# Antibody Fv design against an RCK N-terminal domain-containing protein

The target is an RCK N-terminal domain-containing protein from a Blastocatellia bacterium.

Target sequence: MFRRVRHKPKLEDRLKCAWCGDDIADDVELFGIGAKARPDIDLAGQEGTLIDIFLARKDRNVQALVVTRDSPAKREGRDLLFVACGESCAEALRQAVGKEIELA

Starting Fv, numbered sequentially along each chain: VH: QVQLVESGGGVVQPGGSLRLSCAASGFYFSSNSLHWVRQVPGKGLEWVAIIGLLDAPIYYADSVQGRFTISRDNSKKTLFLRMNSLRAEDTAVYYCAKASIQSGSLSYWGQGTLVTVSS VL: DIQMTQSPSTLSASVGDRVTITCRASQGIDDDLAWYQQKPGKAPKLLIYKASSLQSGVPSRFSGSGSGTEFTLTITSLQPEDFATYYCQQNDDLWTFGQGTKVEIK

The two are predicted to dock like this:
Amino acid sequence: MFRRVRHKPKLEDRLKCAWCGDDIADDVELFGIGAKARPDIDLAGQEGTLIDIFLARKDRNVQALVVTRDSPAKREGRDLLFVACGESCAEALRQAVGKEIELA
Amino acid sequence: QVQLVESGGGVVQPGGSLRLSCAASGFYFSSNSLHWVRQVPGKGLEWVAIIGLLDAPIYYADSVQGRFTISRDNSKKTLFLRMNSLRAEDTAVYYCAKASIQSGSLSYWGQGTLVTVSS
Amino acid sequence: DIQMTQSPSTLSASVGDRVTITCRASQGIDDDLAWYQQKPGKAPKLLIYKASSLQSGVPSRFSGSGSGTEFTLTITSLQPEDFATYYCQQNDDLWTFGQGTKVEIK
């Protein structure tokens, strides 16, 4: 089940790896996992922000970036982008998210 | 280390089009937000556009929305700005810049390329 | 859009002076403010990020303070290489620069 957490961009939030939780450094290669938001999730007004998505099967929140309407990612059908700091985190995240959310 | 080099500036007539390029090296290109910032000679800085990490967020200044398109080719590590429907007020030096991931501040800048829009 | 207003627009100073430049935001931006230095014919250089954090390689005579809507850049002992134009920039909502403050030799 998705759970949206009220979340103001830039208010002390740091970009983290969605799987391991480590802060993202400038010199780290990032991996993106795209997903479609469920129809009942209202992302209006949250484009370009970081929100928490609850993964019920893992009993944890994972951070996602809300994709903007004019971006290449949005045209590919992605509403959300989960950011990982490495291939193993990306694969784990892809499997966990994919069990609960349609990947794109 | 980090290098950003703009090219493609020149003289163009009003209503014309131009594509600027920014060759980048020394960082994971697709993993970082990149910006265009412009400056009319002798005037202040004006932010133009961002393409965010992993190409997810894209934003434009109101003054260029609908006329300019930011994009990048991750395999060539090159950032682009396609400028259409150019006006005299678009005359400026155009800089590309790399943002720091956590602060969003522009920590590295190219040396700029001049665009002159005149008849 | 968030408007950023710098004061003064131009400032004349001597080497050794303490210089203060102010930047005001049209709405609260928390600490999402940066300061840049630009010399003629050169690209801008980041000095301060997150209102008060000193960028690596920037001399400690530069400092930033403020939050919300009022921000200050201070140079505690002006050096010959500090004669330049200074810009603030918010990035709380989009990216907006102030109009600049030119620091000139008296």
């Amino acid at each position: 089940m998705f759970r949206r957490v009220r979340h103001k961009p830039k208010l002390e939030d740091r970009l983290k790896c969605a799987w391991c939780g480590d802060d993202i450094a400038d010199d780290v290669e990032l991996f993106g996992i795209g997903a479609k938001a469920r129809p009942d999730i209202d992302l209006a007004g949250q484009e370009g922000t970081l929100i928490d998505i609850f993964l019920a099967r893992k009993d944890r929140n994972v951070q996602a970036l809300v994709v903007t309407r004019d971006s290449p990612a949005k045209r590919e059908g992605r509403d959300l982008l989960f950011v990982a700091c490495g291939e193993s985190c990306a694969e784990a995240l892809r499997q966990a998210v994919g069990k609960e959310i349609e990947l794109a | 280390q980090v290098q950003l080099v703009e090219s493609g500036g020149g003289v163009v007539q009003p209503g014309g089009s131009l594509r600027l390029s920014c060759a980048a090296s020394g960082f994971y290109f697709s993993s970082n937000s990149l910006h265009w910032v412009r400056q009319v000679p002798g005037k202040g800085l004006e932010w133009v556009a961002i393409i965010g990490l992993l190409d997810a967020p894209i934003y434009y200044a109101d003054s260029v929305q609908g006329r300019f398109t930011i994009s990048r080719d991750n395999s060539k590590k090159t950032l682009f700005l396609r400028m259409n429907s150019l006006r005299a007020e678009d005359t400026a030096v155009y800089y590309c810049a790399k943002a720091s991931i956590q602060s969003g501040s522009l920590s590295y800048w190219g040396q700029g390329t001049l665009v002159t829009v005149s008849s | 859009d968030i408007q950023m207003t710098q004061s003064p627009s131009t400032l004349s100073a001597s080497v050794g002076d303490r210089v203060t430049i102010t930047c005001r935001a049209s709405q609260g931006i928390d600490d999402d403010l940066a300061w840049y230095q630009q010399k003629p014919g050169k690209a801008p250089k980041l000095l301060i990020y997150k209102a008060s954090s000193l960028q690596s390689g920037v001399p400690s005579r530069f400092s930033g303070s403020g939050s919300g809507t009022e921000f200050t850049l201070t140079i505690t002992s002006l050096q010959p290489e500090d004669f330049a134009t200074y810009y603030c920039q918010q990035n709380d909502d989009l990216w907006t620069f102030g109009q600049g403050t030119k620091v000139e030799i008296k």

Every structure and binding effect described here is a computational prediction, not a measurement.

## Heavy Leu53 to Tyr, heavy Gln102 to Asp

Heavy Leu53 to Tyr with heavy Gln102 to Asp: probably a worse binder than the start. In CDR-H2, Leu53 touches only target Leu30, while Tyr also reaches Leu11 and Leu15. In CDR-H3, however, Asp102 gives up the glutamine's hydrogen bonds to the target backbone at Leu15 and Ile24 and sits near target Asp26. Repulsion between the two acids may outweigh the added packing.

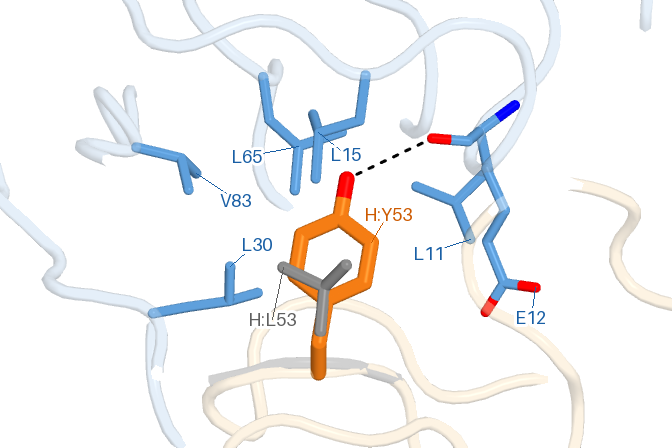
Heavy Leu53 to Tyr near target Leu11, Leu15 and Leu30, with the old side chain gray, the new one orange and target residues blue. Throughout, dashed lines are the polar contacts of just the one model drawn; some don't hold up in repeat predictions, and the text doesn't count them.

## Heavy Leu53 to Tyr, heavy Ile101 to Arg

Pairing heavy Leu53 to Tyr with heavy Ile101 to Arg is likely an improvement. Tyr53 covers target Leu11, Leu15, Leu30 and Val83. Arg101 keeps the isoleucine's contacts with target Ile24 and Asp26, extends to Leu15 and Leu30, and hydrogen-bonds to the backbone of Ala25, Asp26 and Val28. A long hydrogen-bond donor plausibly suits this acidic loop, though neither substitution is tested alone. This variant becomes the current lead.

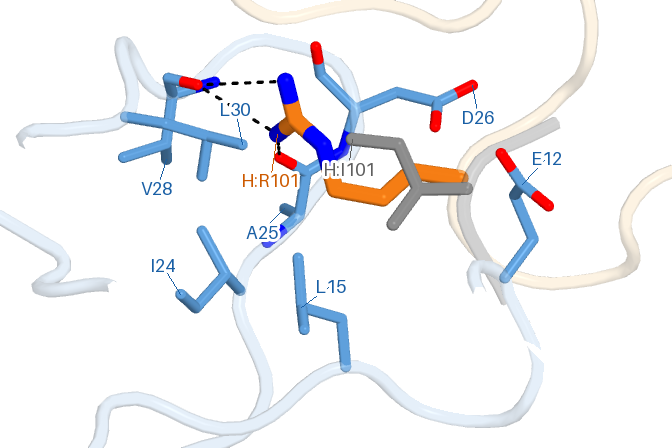
Heavy Ile101 to Arg beside target Leu15, Ile24, Ala25, Asp26 and Val28.

## Heavy Tyr28 to Leu, light Asp92 to Thr

All told, the variant with heavy Tyr28 to Leu and light Asp92 to Thr is predicted to bind more weakly than the current lead. Leu28, in CDR-H1, still lies against target Asp27, Val28 and Glu29, but lacks the ring's broad face. Thr92, in CDR-L3, loses a salt bridge to target Lys10. Either change could be responsible.

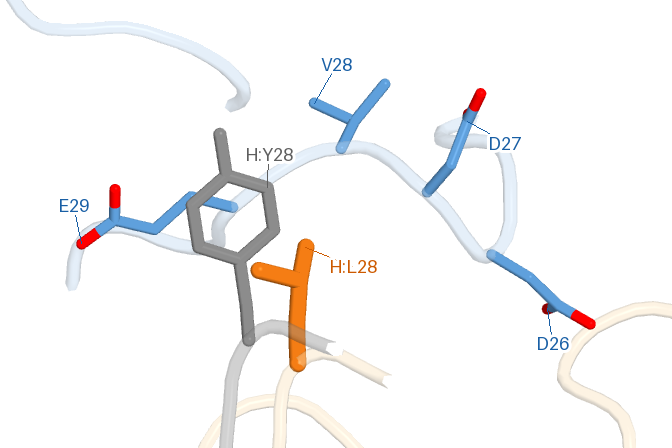
Heavy Tyr28 to Leu beside target Asp27, Val28 and Glu29.

## Heavy Asp55 to Glu, heavy Ile58 to Pro

For heavy Asp55 to Glu with heavy Ile58 to Pro, the predicted binding outlook is strongly negative. In the current lead, both positions rest on target Pro72, and the Ile58 backbone hydrogen-bonds to target Thr68. The variant cannot be placed reliably on the target, so its contacts are unknown. Proline lacks an amide hydrogen and may distort CDR-H2, but Glu55 could also contribute.

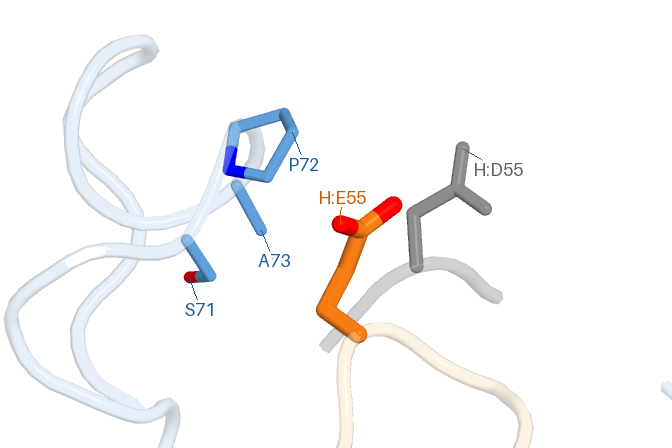
Heavy Asp55 to Glu near target Ser71, Pro72 and Ala73.

## Heavy Ser33 to Asn, heavy Tyr53 to Asn

Changing heavy Ser33 and heavy Tyr53 both to Asn sharply decreases predicted affinity. Asn33 retains the serine's hydrogen bond to target Glu12 and adds one to the Leu11 backbone. Asn53 keeps only target Leu30, abandoning Leu11, Leu15 and Val83. A small polar residue on this hydrophobic patch seems the likelier cause.

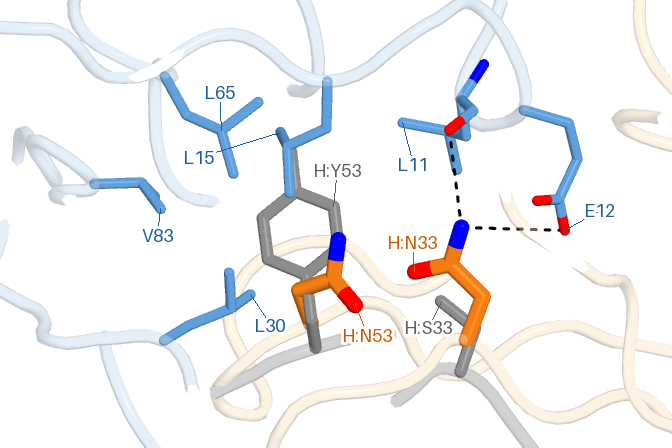
Heavy Tyr53 to Asn and Ser33 to Asn among target Leu11, Glu12, Leu15 and Leu30.

## Heavy Pro57 to Tyr

Heavy Pro57 to Tyr: probably a much better binder. This CDR-H2 position keeps target Leu11 and Leu65 and now reaches Thr68, while nearby heavy Asp55 gains a backbone hydrogen bond with target Ala73. The benefit may come from longer reach, from freeing the loop of proline's constraint, or both. This variant becomes the current lead.

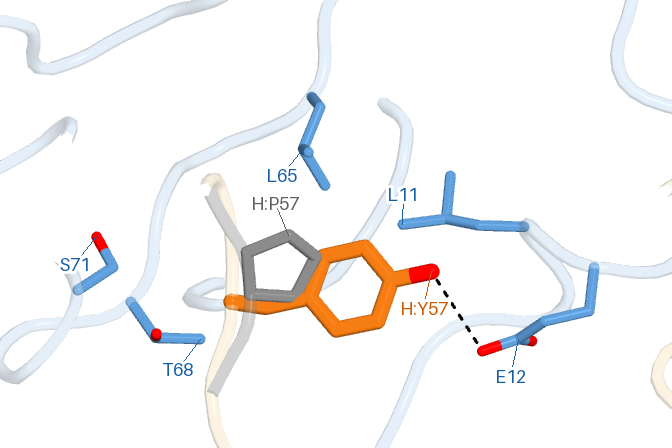
Heavy Pro57 to Tyr beside target Leu11, Leu65 and Thr68.

## Heavy Tyr28 to Ala

Heavy Tyr28 to Ala is likely a setback. Alanine touches target Glu29 but no longer Asp27 or Val28. As a lone substitution, it suggests that the ring's coverage of this loop matters.

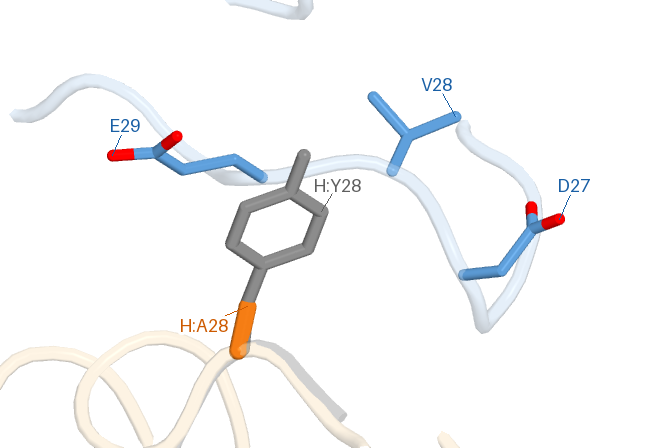
Heavy Tyr28 to Ala near target Asp27, Val28 and Glu29.

## Light Asp30 to Gly, light Leu94 to Phe

The variant with light Asp30 to Gly and light Leu94 to Phe is expected to bind much like the current lead, which stays. Asp30 only grazes target Arg6, Leu94 leans on target His7, and neither replacement holds a lasting contact. These contacts near the target's N-terminus appear dispensable.

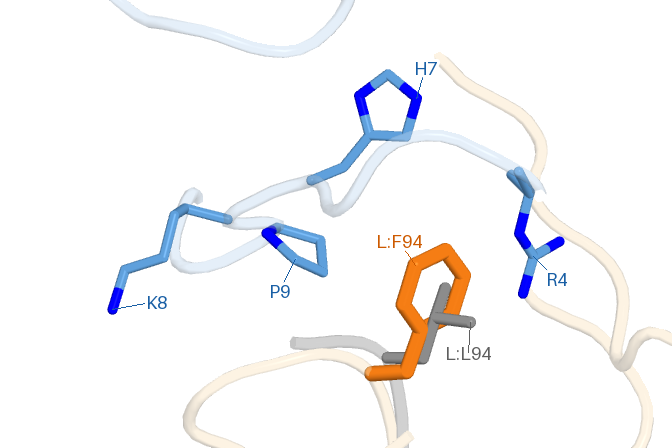
Light Leu94 to Phe near target His7, Lys8 and Pro9.

## Heavy Tyr57 to Lys, light Asn91 to Gln

For heavy Tyr57 to Lys with light Asn91 to Gln, the binding outlook is likely neutral, and the current lead stands. Lys57 trades target Leu11 for Gly48 while keeping Leu65 and Thr68, so its aliphatic stem may stand in for the ring. Gln91 loses a backbone hydrogen bond to target Lys8.

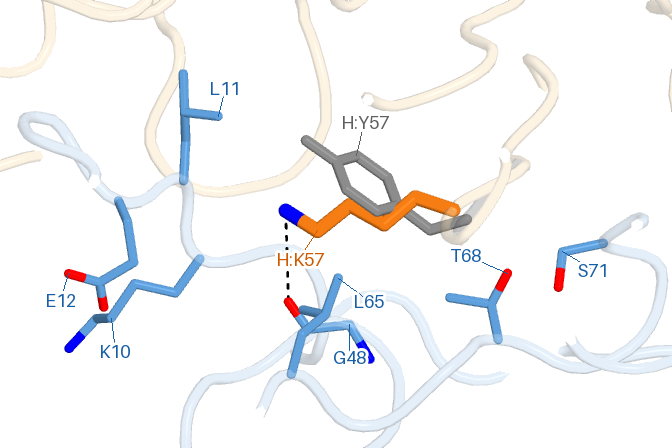
Heavy Tyr57 to Lys among target Leu11, Gly48, Leu65 and Thr68.

## Heavy Tyr28 to Met, heavy Leu54 to Ala

Together, heavy Tyr28 to Met and heavy Leu54 to Ala greatly reduce predicted affinity. Met28 keeps only target Glu29, as alanine does. Leu54 sits against target Leu30 and Leu81, whereas Ala54 loses the first and merely brushes the second. The drop exceeds that for Ala28 alone, hinting that hydrophobic bulk at 54 also matters.

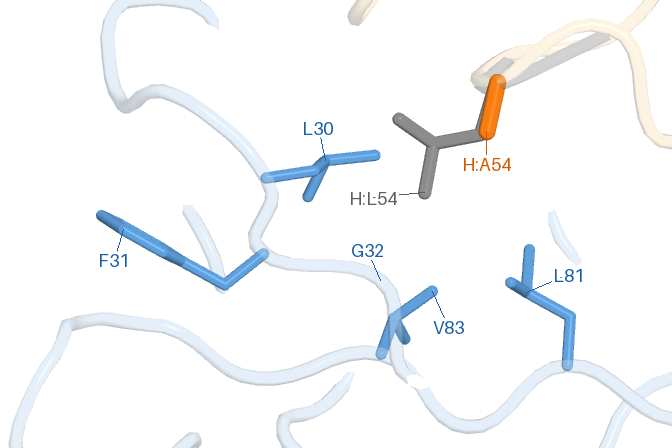
Heavy Leu54 to Ala near target Leu30, Leu81 and Val83.

## Heavy Arg101 to Thr, light Asp93 to Tyr

Heavy Arg101 to Thr with light Asp93 to Tyr: probably a neutral change, so neither is kept. Thr101 loses target Leu30 and the bonds to Ala25 and Val28, but hydrogen-bonds to Asp26 and the Ile24 backbone. Tyr93 exchanges hydrogen bonds to target His7 for packing on Lys8. Hydrogen bonding at 101 may matter more than positive charge.

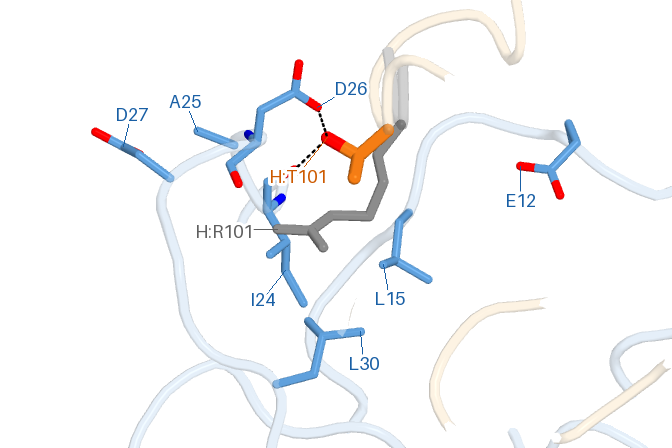
Heavy Arg101 to Thr beside target Leu15, Ile24 and Asp26.

## Heavy Asn32 to His, light Asp92 to Gln

Heavy Asn32 to His with light Asp92 to Gln is likely an improvement. Asn32 hardly reaches target Asp26, while His lies against it and hydrogen-bonds to its backbone. Gln92 surrenders salt bridges to target Arg6 and Lys10, and heavy Ser33 and Tyr57 pick up contacts with target Glu12. The source of the gain is unresolved, but the variant becomes the current lead.

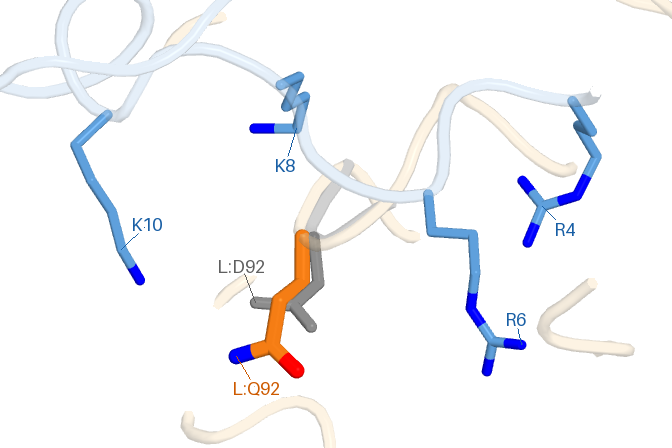
Light Asp92 to Gln near target Arg6, Lys8 and Lys10.

## Light Asp93 to Glu

The light Asp93 to Glu variant is predicted to bind about as well as the current lead and is set aside. Asp93 now only skims target Val5, His7 and Lys8, and Glu makes no stable contact, so little seems to be at stake.

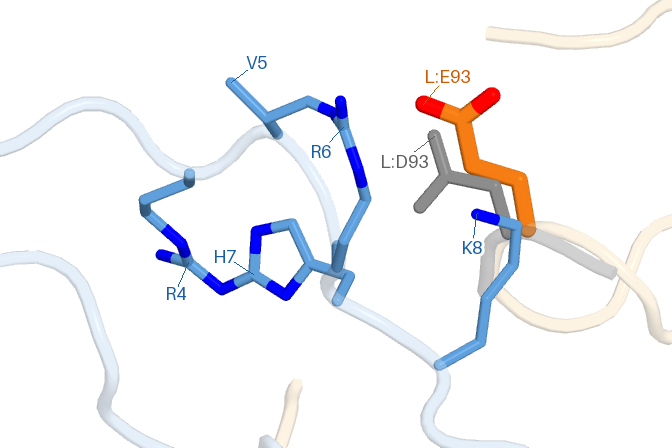
Light Asp93 to Glu near target Val5, His7 and Lys8.

## Heavy Tyr57 to Gln

For heavy Tyr57 to Gln, the binding outlook is likely neutral, and Tyr stays. Gln loses the hydrogen bond to target Glu12 but packs against Leu11, Leu65 and Thr68. An aromatic ring appears unnecessary if the side chain spans Leu65 and Thr68.

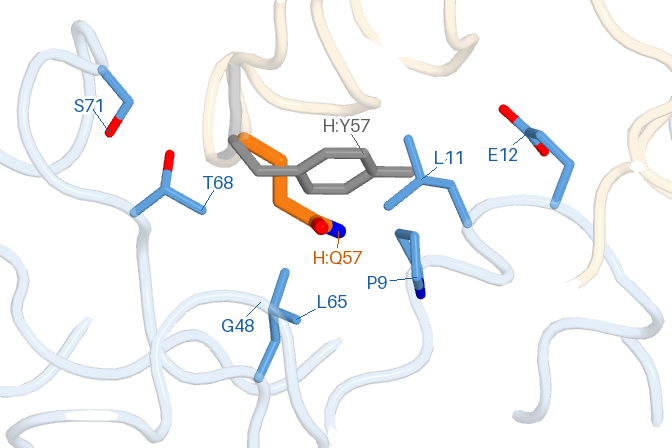
Heavy Tyr57 to Gln beside target Leu11, Glu12, Leu65 and Thr68.

## Heavy Ile58 to Leu, light Trp95 to Tyr

Heavy Ile58 to Leu with light Trp95 to Tyr leaves predicted affinity about the same and is not adopted. Leu58 preserves the backbone hydrogen bond to target Thr68 and adds Asp70 and Pro72 to its Ser71 contact. Tyr95 loses most of the tryptophan's packing on target Lys8 and Glu12. The effects may be small or may cancel.

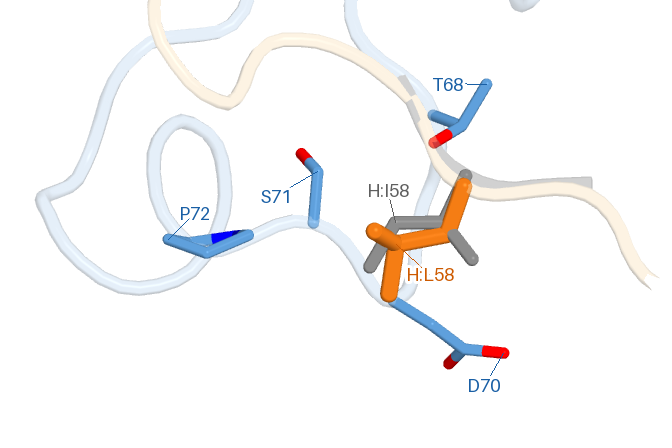
Heavy Ile58 to Leu beside target Thr68, Asp70, Ser71 and Pro72.

## Heavy Arg101 to Tyr, light Gln92 to Trp

Heavy Arg101 to Tyr with light Gln92 to Trp: probably a neutral change, leaving the current lead in place. Tyr101 covers the same target residues as arginine and keeps hydrogen bonds to Asp26 and Val28, again suggesting that charge is optional. Trp92 moves from a glancing contact with target Lys8 onto Arg6, without evident benefit.

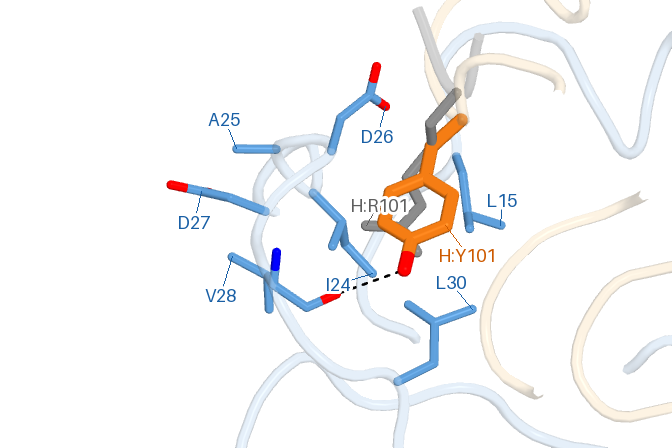
Heavy Arg101 to Tyr among target Leu15, Ile24, Asp26, Val28 and Leu30.

## Heavy His32 to Ser

Heavy His32 to Ser is likely a wash, and His is retained. Serine loses both the packing and the hydrogen bond at target Asp26. Those contacts therefore seem a poor explanation for the earlier gain with His32 and light Gln92.

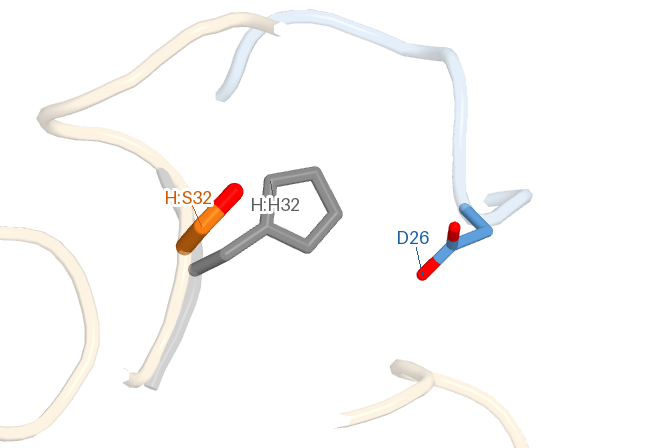
Heavy His32 to Ser near target Asp26.

## Heavy Ala56 to Thr, heavy Tyr57 to Lys

All told, the variant with heavy Ala56 to Thr and heavy Tyr57 to Lys is predicted to bind far more weakly. Thr56 still bonds to target Thr68, but shifts from Leu65 to Leu81 and loses the backbone hydrogen bond to Ser71. Lys57 keeps only Thr68, losing Glu12 and Leu65. Since Lys57 is tolerated in an earlier variant with Ala56, the branched threonine may be displacing the loop, though it is not tested alone.

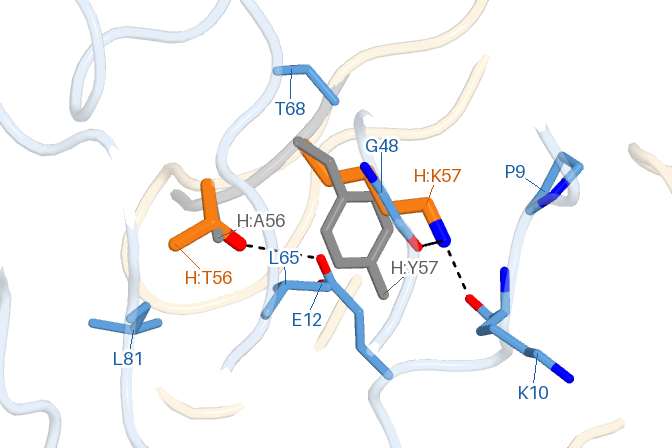
Heavy Ala56 to Thr and Tyr57 to Lys near target Leu65, Thr68 and Leu81.

## The resulting design

The best design carries heavy Asn32 to His, Leu53 to Tyr, Pro57 to Tyr and Ile101 to Arg, plus light Asp92 to Gln. It is predicted to bind far better than the start, with a confidently modelled interface.

Final sequence: VH: QVQLVESGGGVVQPGGSLRLSCAASGFYFSSHSLHWVRQVPGKGLEWVAIIGYLDAYIYYADSVQGRFTISRDNSKKTLFLRMNSLRAEDTAVYYCAKASRQSGSLSYWGQGTLVTVSS VL: DIQMTQSPSTLSASVGDRVTITCRASQGIDDDLAWYQQKPGKAPKLLIYKASSLQSGVPSRFSGSGSGTEFTLTITSLQPEDFATYYCQQNQDLWTFGQGTKVEIK

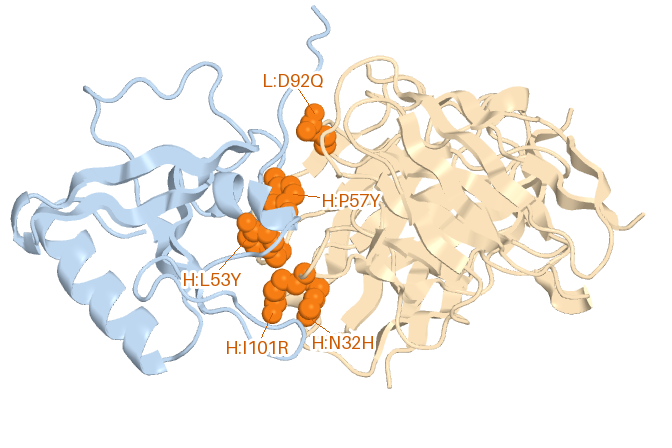
The final complex, with the target pale blue, the binder pale orange and side chains that differ from the start as orange spheres.

## What the predictions favor

The predictions favor an interface carried by the heavy chain. In CDR-H2, they prefer a large aromatic at 53 over target Leu11, Leu15 and Leu30, a hydrophobic residue at 54 against Leu30 and Leu81, and a small one at 56. Position 57 does well spanning target Leu65 and Thr68, with Tyr, Gln or, in one context, Lys. Ile or Leu at 58 preserves the backbone bond to Thr68.

Along the target's acidic loop, they favor Tyr at heavy 28 and a hydrogen-bonding side chain at heavy 101, where Arg, Thr and Tyr appear comparable. Heavy 32 and the light-chain positions facing the target's N-terminus look permissive.

The predictions argue against shrinking heavy 28. On evidence from paired substitutions only, they also disfavor small residues at heavy 53 or 54, Thr at 56, Glu55 combined with Pro58, and an acid at 102 near target Asp26.